Designing an antibody Fv against an FCP1 homology domain

The binder covers a surface made largely of loops, with helices at its edges, on a bacterial FCP1 homology domain-containing protein. Arginines and lysines are plentiful here, mixed with aromatic and aliphatic side chains. Every structure and outcome below comes from computation, not from measurement.

Target sequence: MIYLLDLNYTLVDKEKDAPRIRPMELQIELETYRQWLIDMLKGKYVILTTARMQKYEIFTLNRIYTKTNWLPNESFFSIFRHLPHIKKEWILKWRIFPKHGNNPEQFFAIESNPQTRAMYAKYGIKSAPAIDDFGNRISI

Starting Fv: VH: QVQLVQSGGGLVKPGGSLRLSCAASGFTLDNSLVSWIRQAPGKGLEWVSDIEGREGEEEYADFVKGRLTISRDNVKNSMYLHMNSLRVEDTAVYYCARLYDKEQVWGQGTLVTVSA VL: EIVMTQSPGTLSLSPGETATLSCRASQMIEPVFIAWYQQRRGQAPRLLIYGGSKRLTDTPDRFRGSGSGTDFILTISRLEPEDFAVYYCQYNGDDDSTFGQGTKLEIK

The predicted pose of the binder on its target:
Amino acid sequence: MIYLLDLNYTLVDKEKDAPRIRPMELQIELETYRQWLIDMLKGKYVILTTARMQKYEIFTLNRIYTKTNWLPNESFFSIFRHLPHIKKEWILKWRIFPKHGNNPEQFFAIESNPQTRAMYAKYGIKSAPAIDDFGNRISI
Amino acid sequence: QVQLVQSGGGLVKPGGSLRLSCAASGFTLDNSLVSWIRQAPGKGLEWVSDIEGREGEEEYADFVKGRLTISRDNVKNSMYLHMNSLRVEDTAVYYCARLYDKEQVWGQGTLVTVSA
Amino acid sequence: EIVMTQSPGTLSLSPGETATLSCRASQMIEPVFIAWYQQRRGQAPRLLIYGGSKRLTDTPDRFRGSGSGTDFILTISRLEPEDFAVYYCQYNGDDDSTFGQGTKLEIK
Repeated sequence: MIYLLDLNYTLVDKEKDAPRIRPMELQIELETYRQWLIDMLKGKYVILTTARMQKYEIFTLNRIYTKTNWLPNESFFSIFRHLPHIKKEWILKWRIFPKHGNNPEQFFAIESNPQTRAMYAKYGIKSAPAIDDFGNRISI
Repeated sequence: QVQLVQSGGGLVKPGGSLRLSCAASGFTLDNSLVSWIRQAPGKGLEWVSDIEGREGEEEYADFVKGRLTISRDNVKNSMYLHMNSLRVEDTAVYYCARLYDKEQVWGQGTLVTVSA
Repeated sequence: EIVMTQSPGTLSLSPGETATLSCRASQMIEPVFIAWYQQRRGQAPRLLIYGGSKRLTDTPDRFRGSGSGTDFILTISRLEPEDFAVYYCQYNGDDDSTFGQGTKLEIK
């Protein structure tokens, strides 16, 4: 199983109404991560798939590693500006499928954005948020 | 009934400041990509800035960095373009535009004139 | 910075004809970065195509984007009177965006 892991509101432990911190590098320095989710994903194949722009990739990955001593097996950050689900669809079609094949049964997406989950469903990929509407943690 | 209504333009001297407003109705800015695009009289289009309201970052054209900033007010469902240290070459009609999925909405445009 | 150069500057055609509008990038870029805009006289711009070839809902299927490398094309088949306008290509990258200078499509 290959896990497609979302960054914002999934791996990053922040509330949807949290204020944005600028410059973006300062926000990345202050981010914290859901350690329970990382613990659950240890030993699994994880592809970080994010709408965060690629210029922040090195800062982001360094911060994840520094805080958690963990990294995903692969990461794909977004290279153009659009809505998150459009950017992630592009990553799926032009980065993930060419490398891993397009059989949907091999993927499971952990994704906070309902529009991105609908996009994954279009390709037959099952998905769920890390924390459901009732506050329950995902179990894989 | 999706709308973007712009306000806040006008005449200002070089070095001056203005705030352009873009008020949304029929949708929330937190689900949208909103862009500022300008057009000097008789000239082509120039991208100024955009912001994606959920996961994205705001970005600025190099020629405006340090002088223009974008902000939003979720209570008023409005976006603002804060313009400082204005120059004559900033004279343009400023448009705000919204993308959601495959739909688009444009504001009516706001003229900013920078003249000595 | 990526510079987008459009040609021709002006294209004069009649309704029913096919327009071919060219946009050249200053370096090789993937089609995903390319968007096309229409602007009719006295109106706000309108996005037609993003991601190289993807039409918005309100974009007629006679508008087609194509190209790769440095060369990108907007093709407008079966020109309608409302299609006579200025067209801009746009590079839409991760940290900047630039428009071409425009191609005016006018009635012959």

Numbering is sequential along each chain and follows no antibody scheme. Binder residues are marked heavy-chain or light-chain, and unmarked residues belong to the target.

In the starting model, heavy-chain CDR-H2 reaches from target Y9 and N113 across R20 and R22 to K55. Target R81 lies between the two antibody chains, held by a salt bridge from heavy-chain D50 and hydrogen bonds from light-chain CDR-L3. Light-chain CDR-L1 rests on target I79, F80 and W90. Each mutant is made from the running best and compared with it, beginning with the starting design.

The first mutant, heavy-chain E57K/E59D, ranks lower. Heavy-chain E57 lies against target M24, R52, M53 and Y56 and hydrogen-bonds to the M53 backbone, whereas the lysine only grazes target R20. Heavy-chain E59 pairs with target K55 and rests on R81, but the shorter aspartate keeps no stable contact. A positive charge probably suits this basic surface poorly, and the aspartate may lack reach, though the two effects cannot be separated.

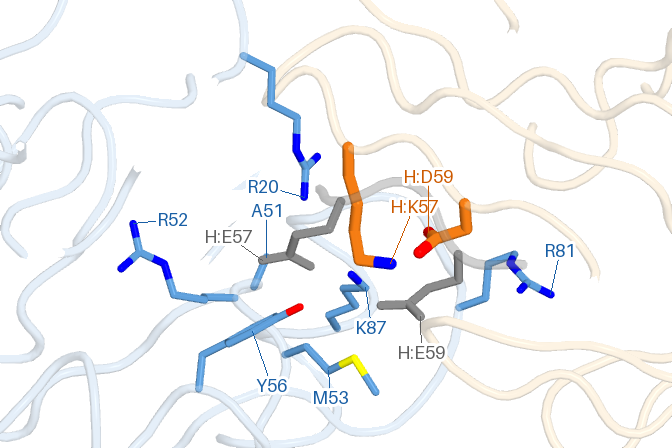
Heavy-chain E57K/E59D near target R20, M53, Y56 and R81, with old side chains in gray, new ones in orange and target residues in blue. In every panel, a dashed line is a polar contact in that particular model; only those that persist from model to model count as bonds in the text.

Heavy-chain S32R/D101S is predicted to diminish binding. Serine and arginine at heavy-chain 32 both just brush target L83, and neither residue at heavy-chain 101 engages the target steadily. These contacts do not explain the loss. Both edits make the binder more positive, which may count against it on this surface.

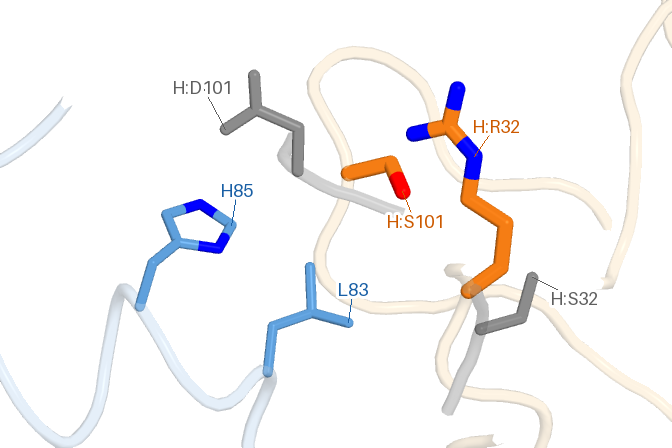
Heavy-chain S32R/D101S beside target L83 and H85.

With heavy-chain E58T/light-chain N92F, the design ranks far lower. Heavy-chain E58 forms salt bridges with target R20 and R22, and light-chain N92 hydrogen-bonds to R81. The mutant cannot be placed reliably on the target, so its contacts are unknown. Threonine has no charge and phenylalanine has no polar side-chain group, so either could undo an arginine anchor.

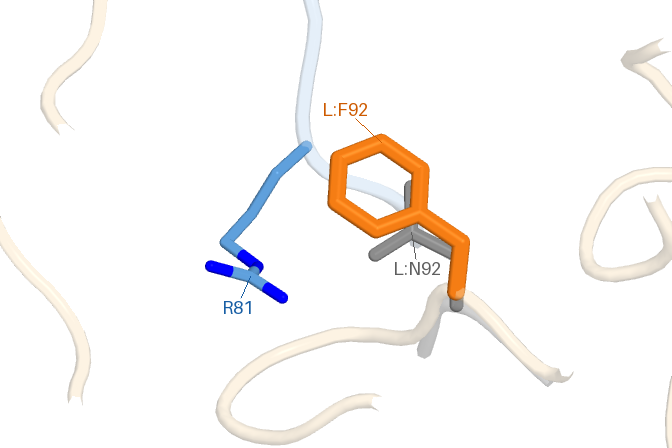
Light-chain N92F with target R81.

Heavy-chain D50V/Y100M ranks lower. Valine at heavy-chain 50 gives up the salt bridge to target R81 and hardly reaches it. Methionine at heavy-chain 100 settles against target L83, which the tyrosine only skims, while CDR-H2 loses backbone hydrogen bonds to target Y9 and R20. The added nonpolar contact plausibly fails to repay the loss of an acid beside R81.

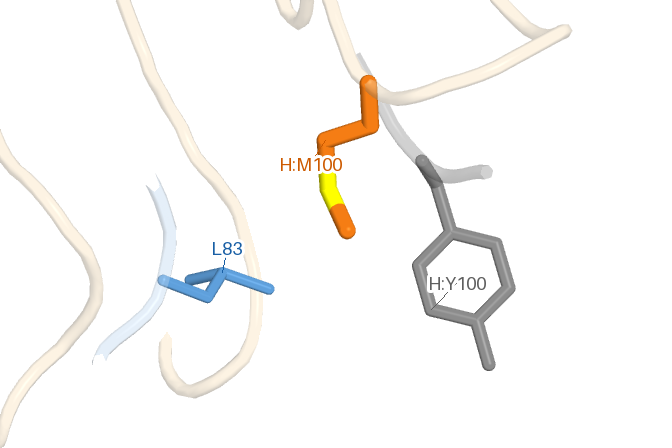
Heavy-chain Y100M at target L83, with the old binder overlaid on the new pose.

Heavy-chain I51Y leaves the ranking about level. The isoleucine makes little contact with target R20, while the tyrosine lies against it and adds a hydrogen bond. However, heavy-chain E52 loses its backbone bond to that arginine, and heavy-chain E57 leaves target M24 and R52. The gains and losses appear to cancel, and the starting design remains the running best.

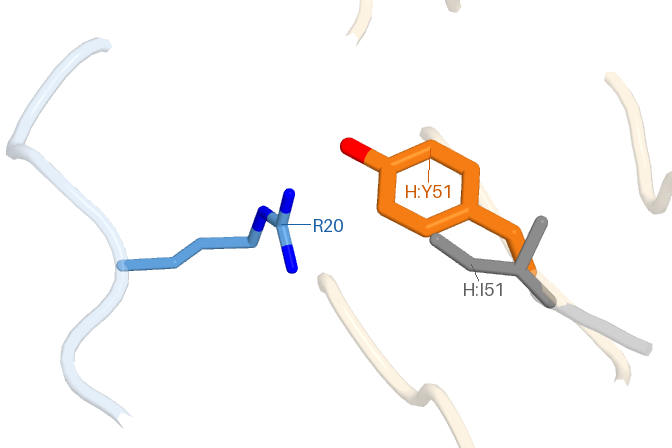
Heavy-chain I51Y next to target R20.

Predicted binding is essentially unchanged by heavy-chain S32N. Like serine, asparagine sits at the fringe of target L83. Elsewhere, heavy-chain R54 gains a hydrogen bond to target S112, and heavy-chain E58 packs less against R22. This peripheral position seems to accept either small neutral residue, and the edit is not kept.

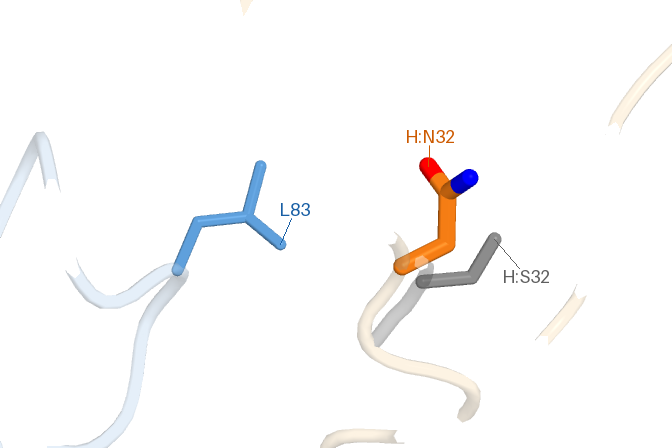
Heavy-chain S32N beside target L83.

Heavy-chain Y100H/light-chain V32N is predicted to diminish binding sharply. The histidine makes new contact with target H82 and L83. Light-chain V32, however, sits against the rings of target F80 and W90, and asparagine retains only a faint touch on W90. A polar amide is probably a poor partner for that aromatic patch. Heavy-chain R54 also loses hydrogen bonds to target Y9 and S112, so the damage extends beyond the edited positions.

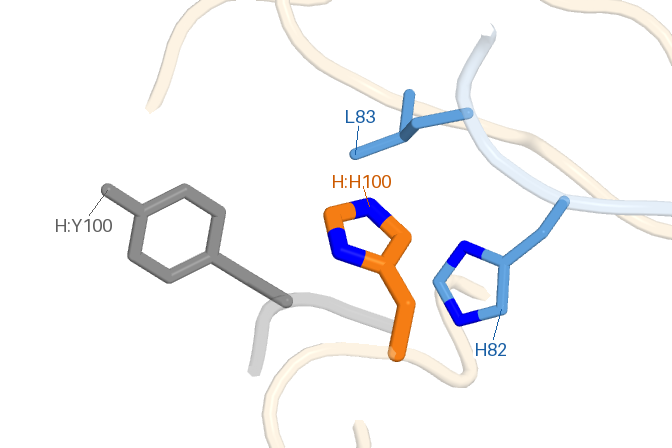
Heavy-chain Y100H at target H82 and L83, with the old binder overlaid on the new pose.

Heavy-chain E55D/light-chain D96E ranks lower, although both edits preserve charge. Heavy-chain E55 fits against target A51 and P84, pairs with K88 and hydrogen-bonds to N113, despite lying near the acidic D6 and E111. Aspartate, one carbon shorter, makes only glancing contacts in this pocket. Light-chain 96 keeps its backbone bond to target R81, so lost reach at heavy-chain 55 is the likelier cause.

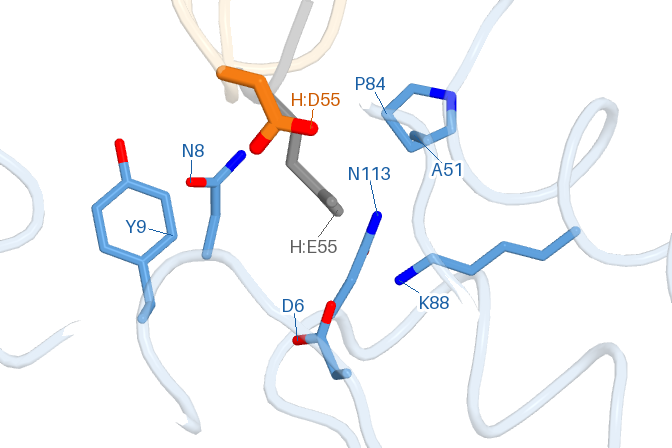
Heavy-chain E55D among target D6, N8, Y9, A51, P84, K88 and N113.

On its own, heavy-chain E55H ranks far lower. Histidine rests on target Y9 but reproduces none of the glutamate's interactions. Heavy-chain E57 also loses its bond to the target M53 backbone, and heavy-chain E58 its salt bridge to R20. Removing an acid from beside target D6 might look helpful, yet the glutamate's shape and polar contacts appear to matter more.

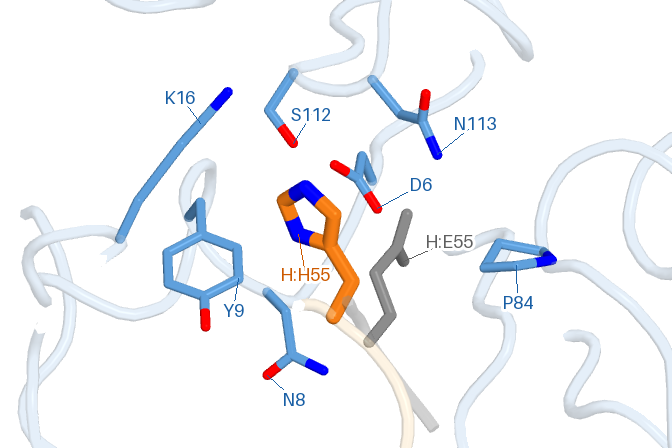
Heavy-chain E55H with target D6, N8, Y9, P84 and N113.

For heavy-chain I51W/light-chain G93E, the prediction is much diminished binding. Tryptophan lies against target R20, as tyrosine did at that position without a penalty. Light-chain G93 hydrogen-bonds to target R81 through its backbone, and glutamate loses that bond, scarcely meeting I79 or R81. Glycine may permit a backbone shape that other residues resist. The bulky tryptophan could also contribute, since contacts shift along CDR-H2.

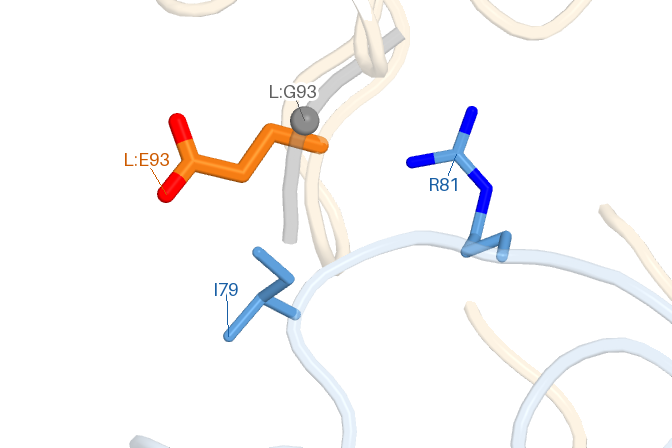
Light-chain G93E near target I79 and R81.

Heavy-chain R54K/light-chain G93S ranks far lower. Heavy-chain R54 hydrogen-bonds to target Y9 and the S112 backbone and rests on N113, while light-chain G93 helps hold R81. No dependable pose emerges for the mutant. Lysine keeps the charge but lacks arginine's flat, hydrogen-bonding head. A further large drop on replacing light-chain G93 also casts suspicion on that change, though it is never tested alone.

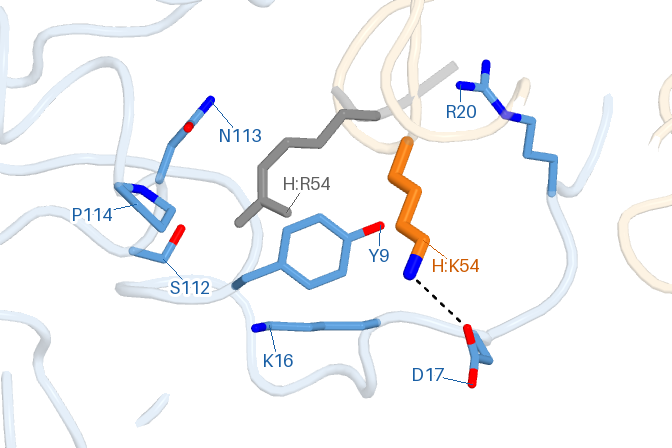
Heavy-chain R54K among target Y9, K16, S112 and N113.

Light-chain D96R is predicted to diminish binding. The backbone hydrogen bond to target R81 survives, and no other contact changes appreciably, so the contacts offer no explanation. One reasonable inference is electrostatic, since an acid has become a base close to a target arginine.

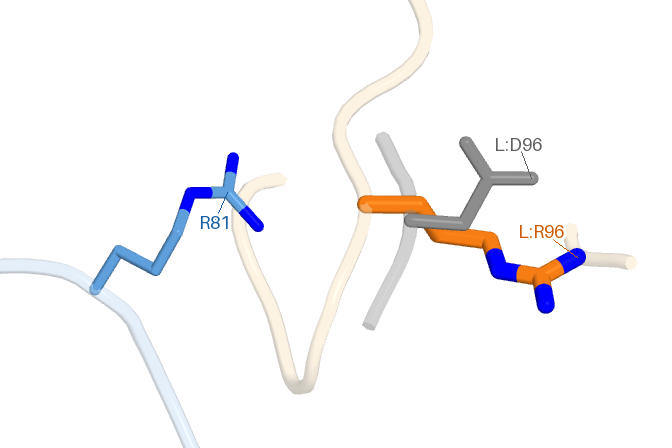
Light-chain D96R beside target R81.

The mutant heavy-chain D101Y/light-chain E30Q ranks far lower. Tyrosine reaches target L83, where the aspartate has no lasting contact. Light-chain 30 remains marginal, moving from the edge of target R95 to the edges of I79 and W90. Meanwhile, heavy-chain R54 loses bonds to target Y9 and S112, and heavy-chain E55 leaves A51. Removing negative charge and unsettling CDR-H2 may both outweigh the new packing.

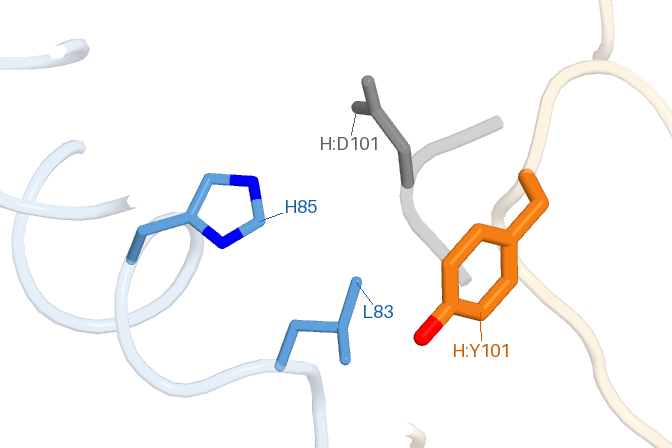
Heavy-chain D101Y beside target L83 and H85.

Heavy-chain G56N is predicted to boost binding greatly. Glycine offers only a backbone hydrogen bond to target R20. Asparagine lays a side chain against R20 and bonds to R22 through its backbone. Heavy-chain I70 gains a backbone bond to target R20 and heavy-chain R54 a bond to S112, although heavy-chain E52 loses its R20 bond and heavy-chain E55 its K88 salt bridge. The gain belongs to this single edit, probably through a better fit around the arginine pair. This mutant becomes the running best.

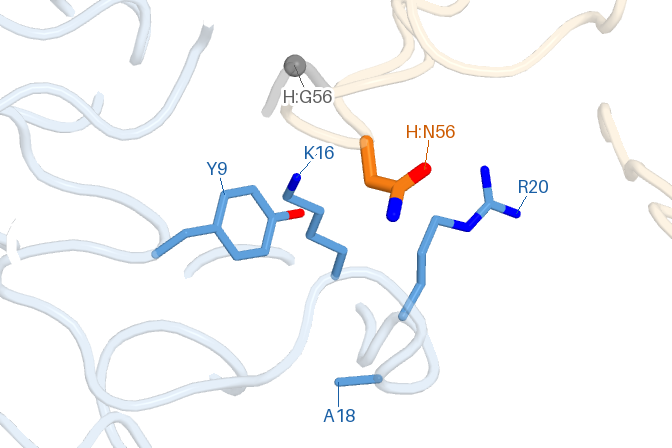
Heavy-chain G56N near target Y9, K16, A18 and R20, with the old binder overlaid on the new pose.

Built on that design, heavy-chain R54Y/light-chain F33V ranks higher. In the running best, heavy-chain R54 sits close to the like-charged target K16. Tyrosine preserves the hydrogen bonds to target Y9 and S112, adds one to the N113 backbone, and packs against Y9 and K16. Light-chain V33 largely gives up the phenylalanine's contact with target I79 and F80. A neutral ring relieving repulsion is the more plausible source of the gain, and would fit the earlier result with lysine, but neither edit is isolated. Both are carried forward.

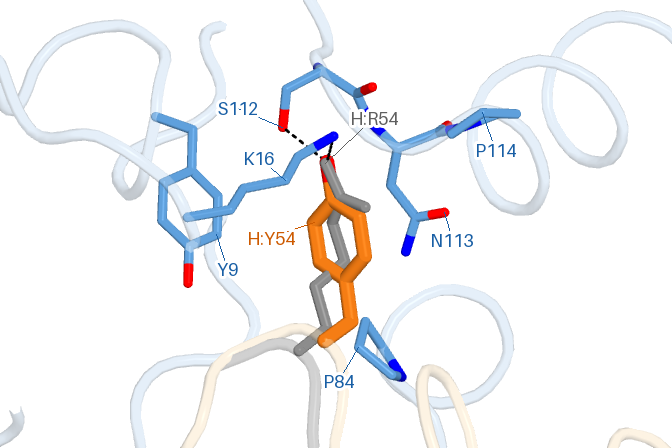
Heavy-chain R54Y among target Y9, K16, P84, S112 and N113.

Heavy-chain E55L/light-chain N92A ranks lower. Leucine fits against target N8, Y9 and P84 but cannot make the hydrogen bond that glutamate now forms with N8. Alanine keeps only a backbone bond to target R81, losing the asparagine's side-chain interactions. The bond from heavy-chain N56 to target R22 and the salt bridge from heavy-chain E59 to K55 also disappear. Both positions seem to favor polar groups, although their shares of the loss are unknown.

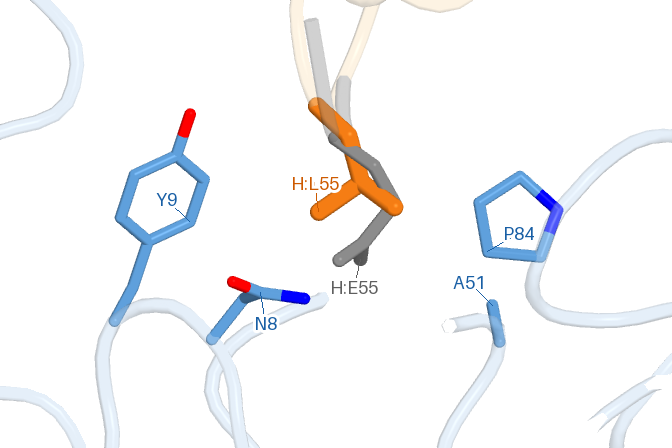
Heavy-chain E55L with target N8, Y9, A51 and P84.

Heavy-chain G53L/N56D is predicted to boost binding. Glycine at heavy-chain 53 has no steady partner in the running best, and leucine merely brushes target K16. Aspartate at heavy-chain 56 keeps the backbone bond to target R22 and adds salt bridges to R20 and R22. An acid of nearly the same shape as asparagine likely suits these arginines, though the leucine may also contribute. Both edits enter the running best.

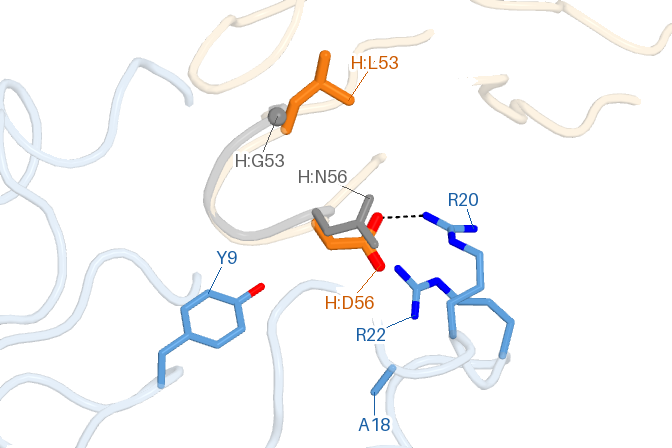
Heavy-chain G53L/N56D near target Y9, A18, R20 and R22.

That mutant is the overall best. It differs from the start by heavy-chain G53L/R54Y/G56D and light-chain F33V, ranks far higher, and has a confidently modelled interface.

Final Fv: VH: QVQLVQSGGGLVKPGGSLRLSCAASGFTLDNSLVSWIRQAPGKGLEWVSDIELYEDEEEYADFVKGRLTISRDNVKNSMYLHMNSLRVEDTAVYYCARLYDKEQVWGQGTLVTVSA VL: EIVMTQSPGTLSLSPGETATLSCRASQMIEPVVIAWYQQRRGQAPRLLIYGGSKRLTDTPDRFRGSGSGTDFILTISRLEPEDFAVYYCQYNGDDDSTFGQGTKLEIK

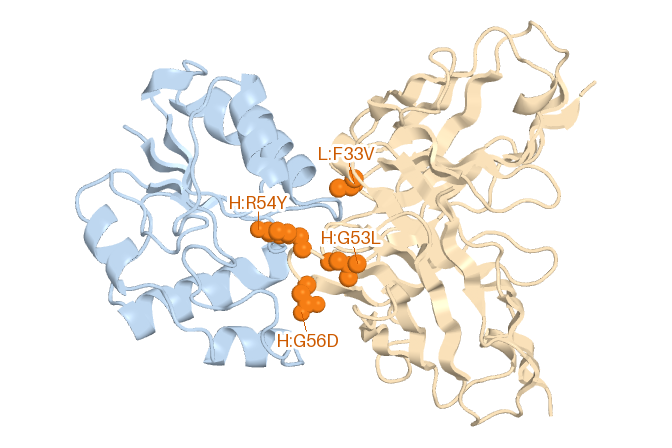
The whole final complex, with the target in pale blue, the binder in pale orange and side chains that differ from the start as orange spheres.

The predictions favor a binder that meets this target's basic residues with well-placed acids. Heavy-chain D56 and E58 serve target R20 and R22, and heavy-chain E59 reaches K55. Target R81 is best met by heavy-chain D50, light-chain N92 and the CDR-L3 backbone, with glycine retained at light-chain 93 and an acid at 96. Glutamate is preferred at heavy-chain 55, in the pocket by target N8, A51 and P84, and at heavy-chain 57, against M53 and Y56. A neutral, hydrogen-bonding ring at heavy-chain 54 suits target Y9, K16, S112 and N113, while a nonpolar light-chain 32 suits F80 and W90.

The predictions disfavor adding positive charge, shortening the glutamates that reach into the target, and removing polar partners from R81. Extra packing on target L83 appears only in lower-ranked mutants. Because most edits come in pairs, the evidence for individual positions is firmest at heavy-chain 55 and 56 and light-chain 96.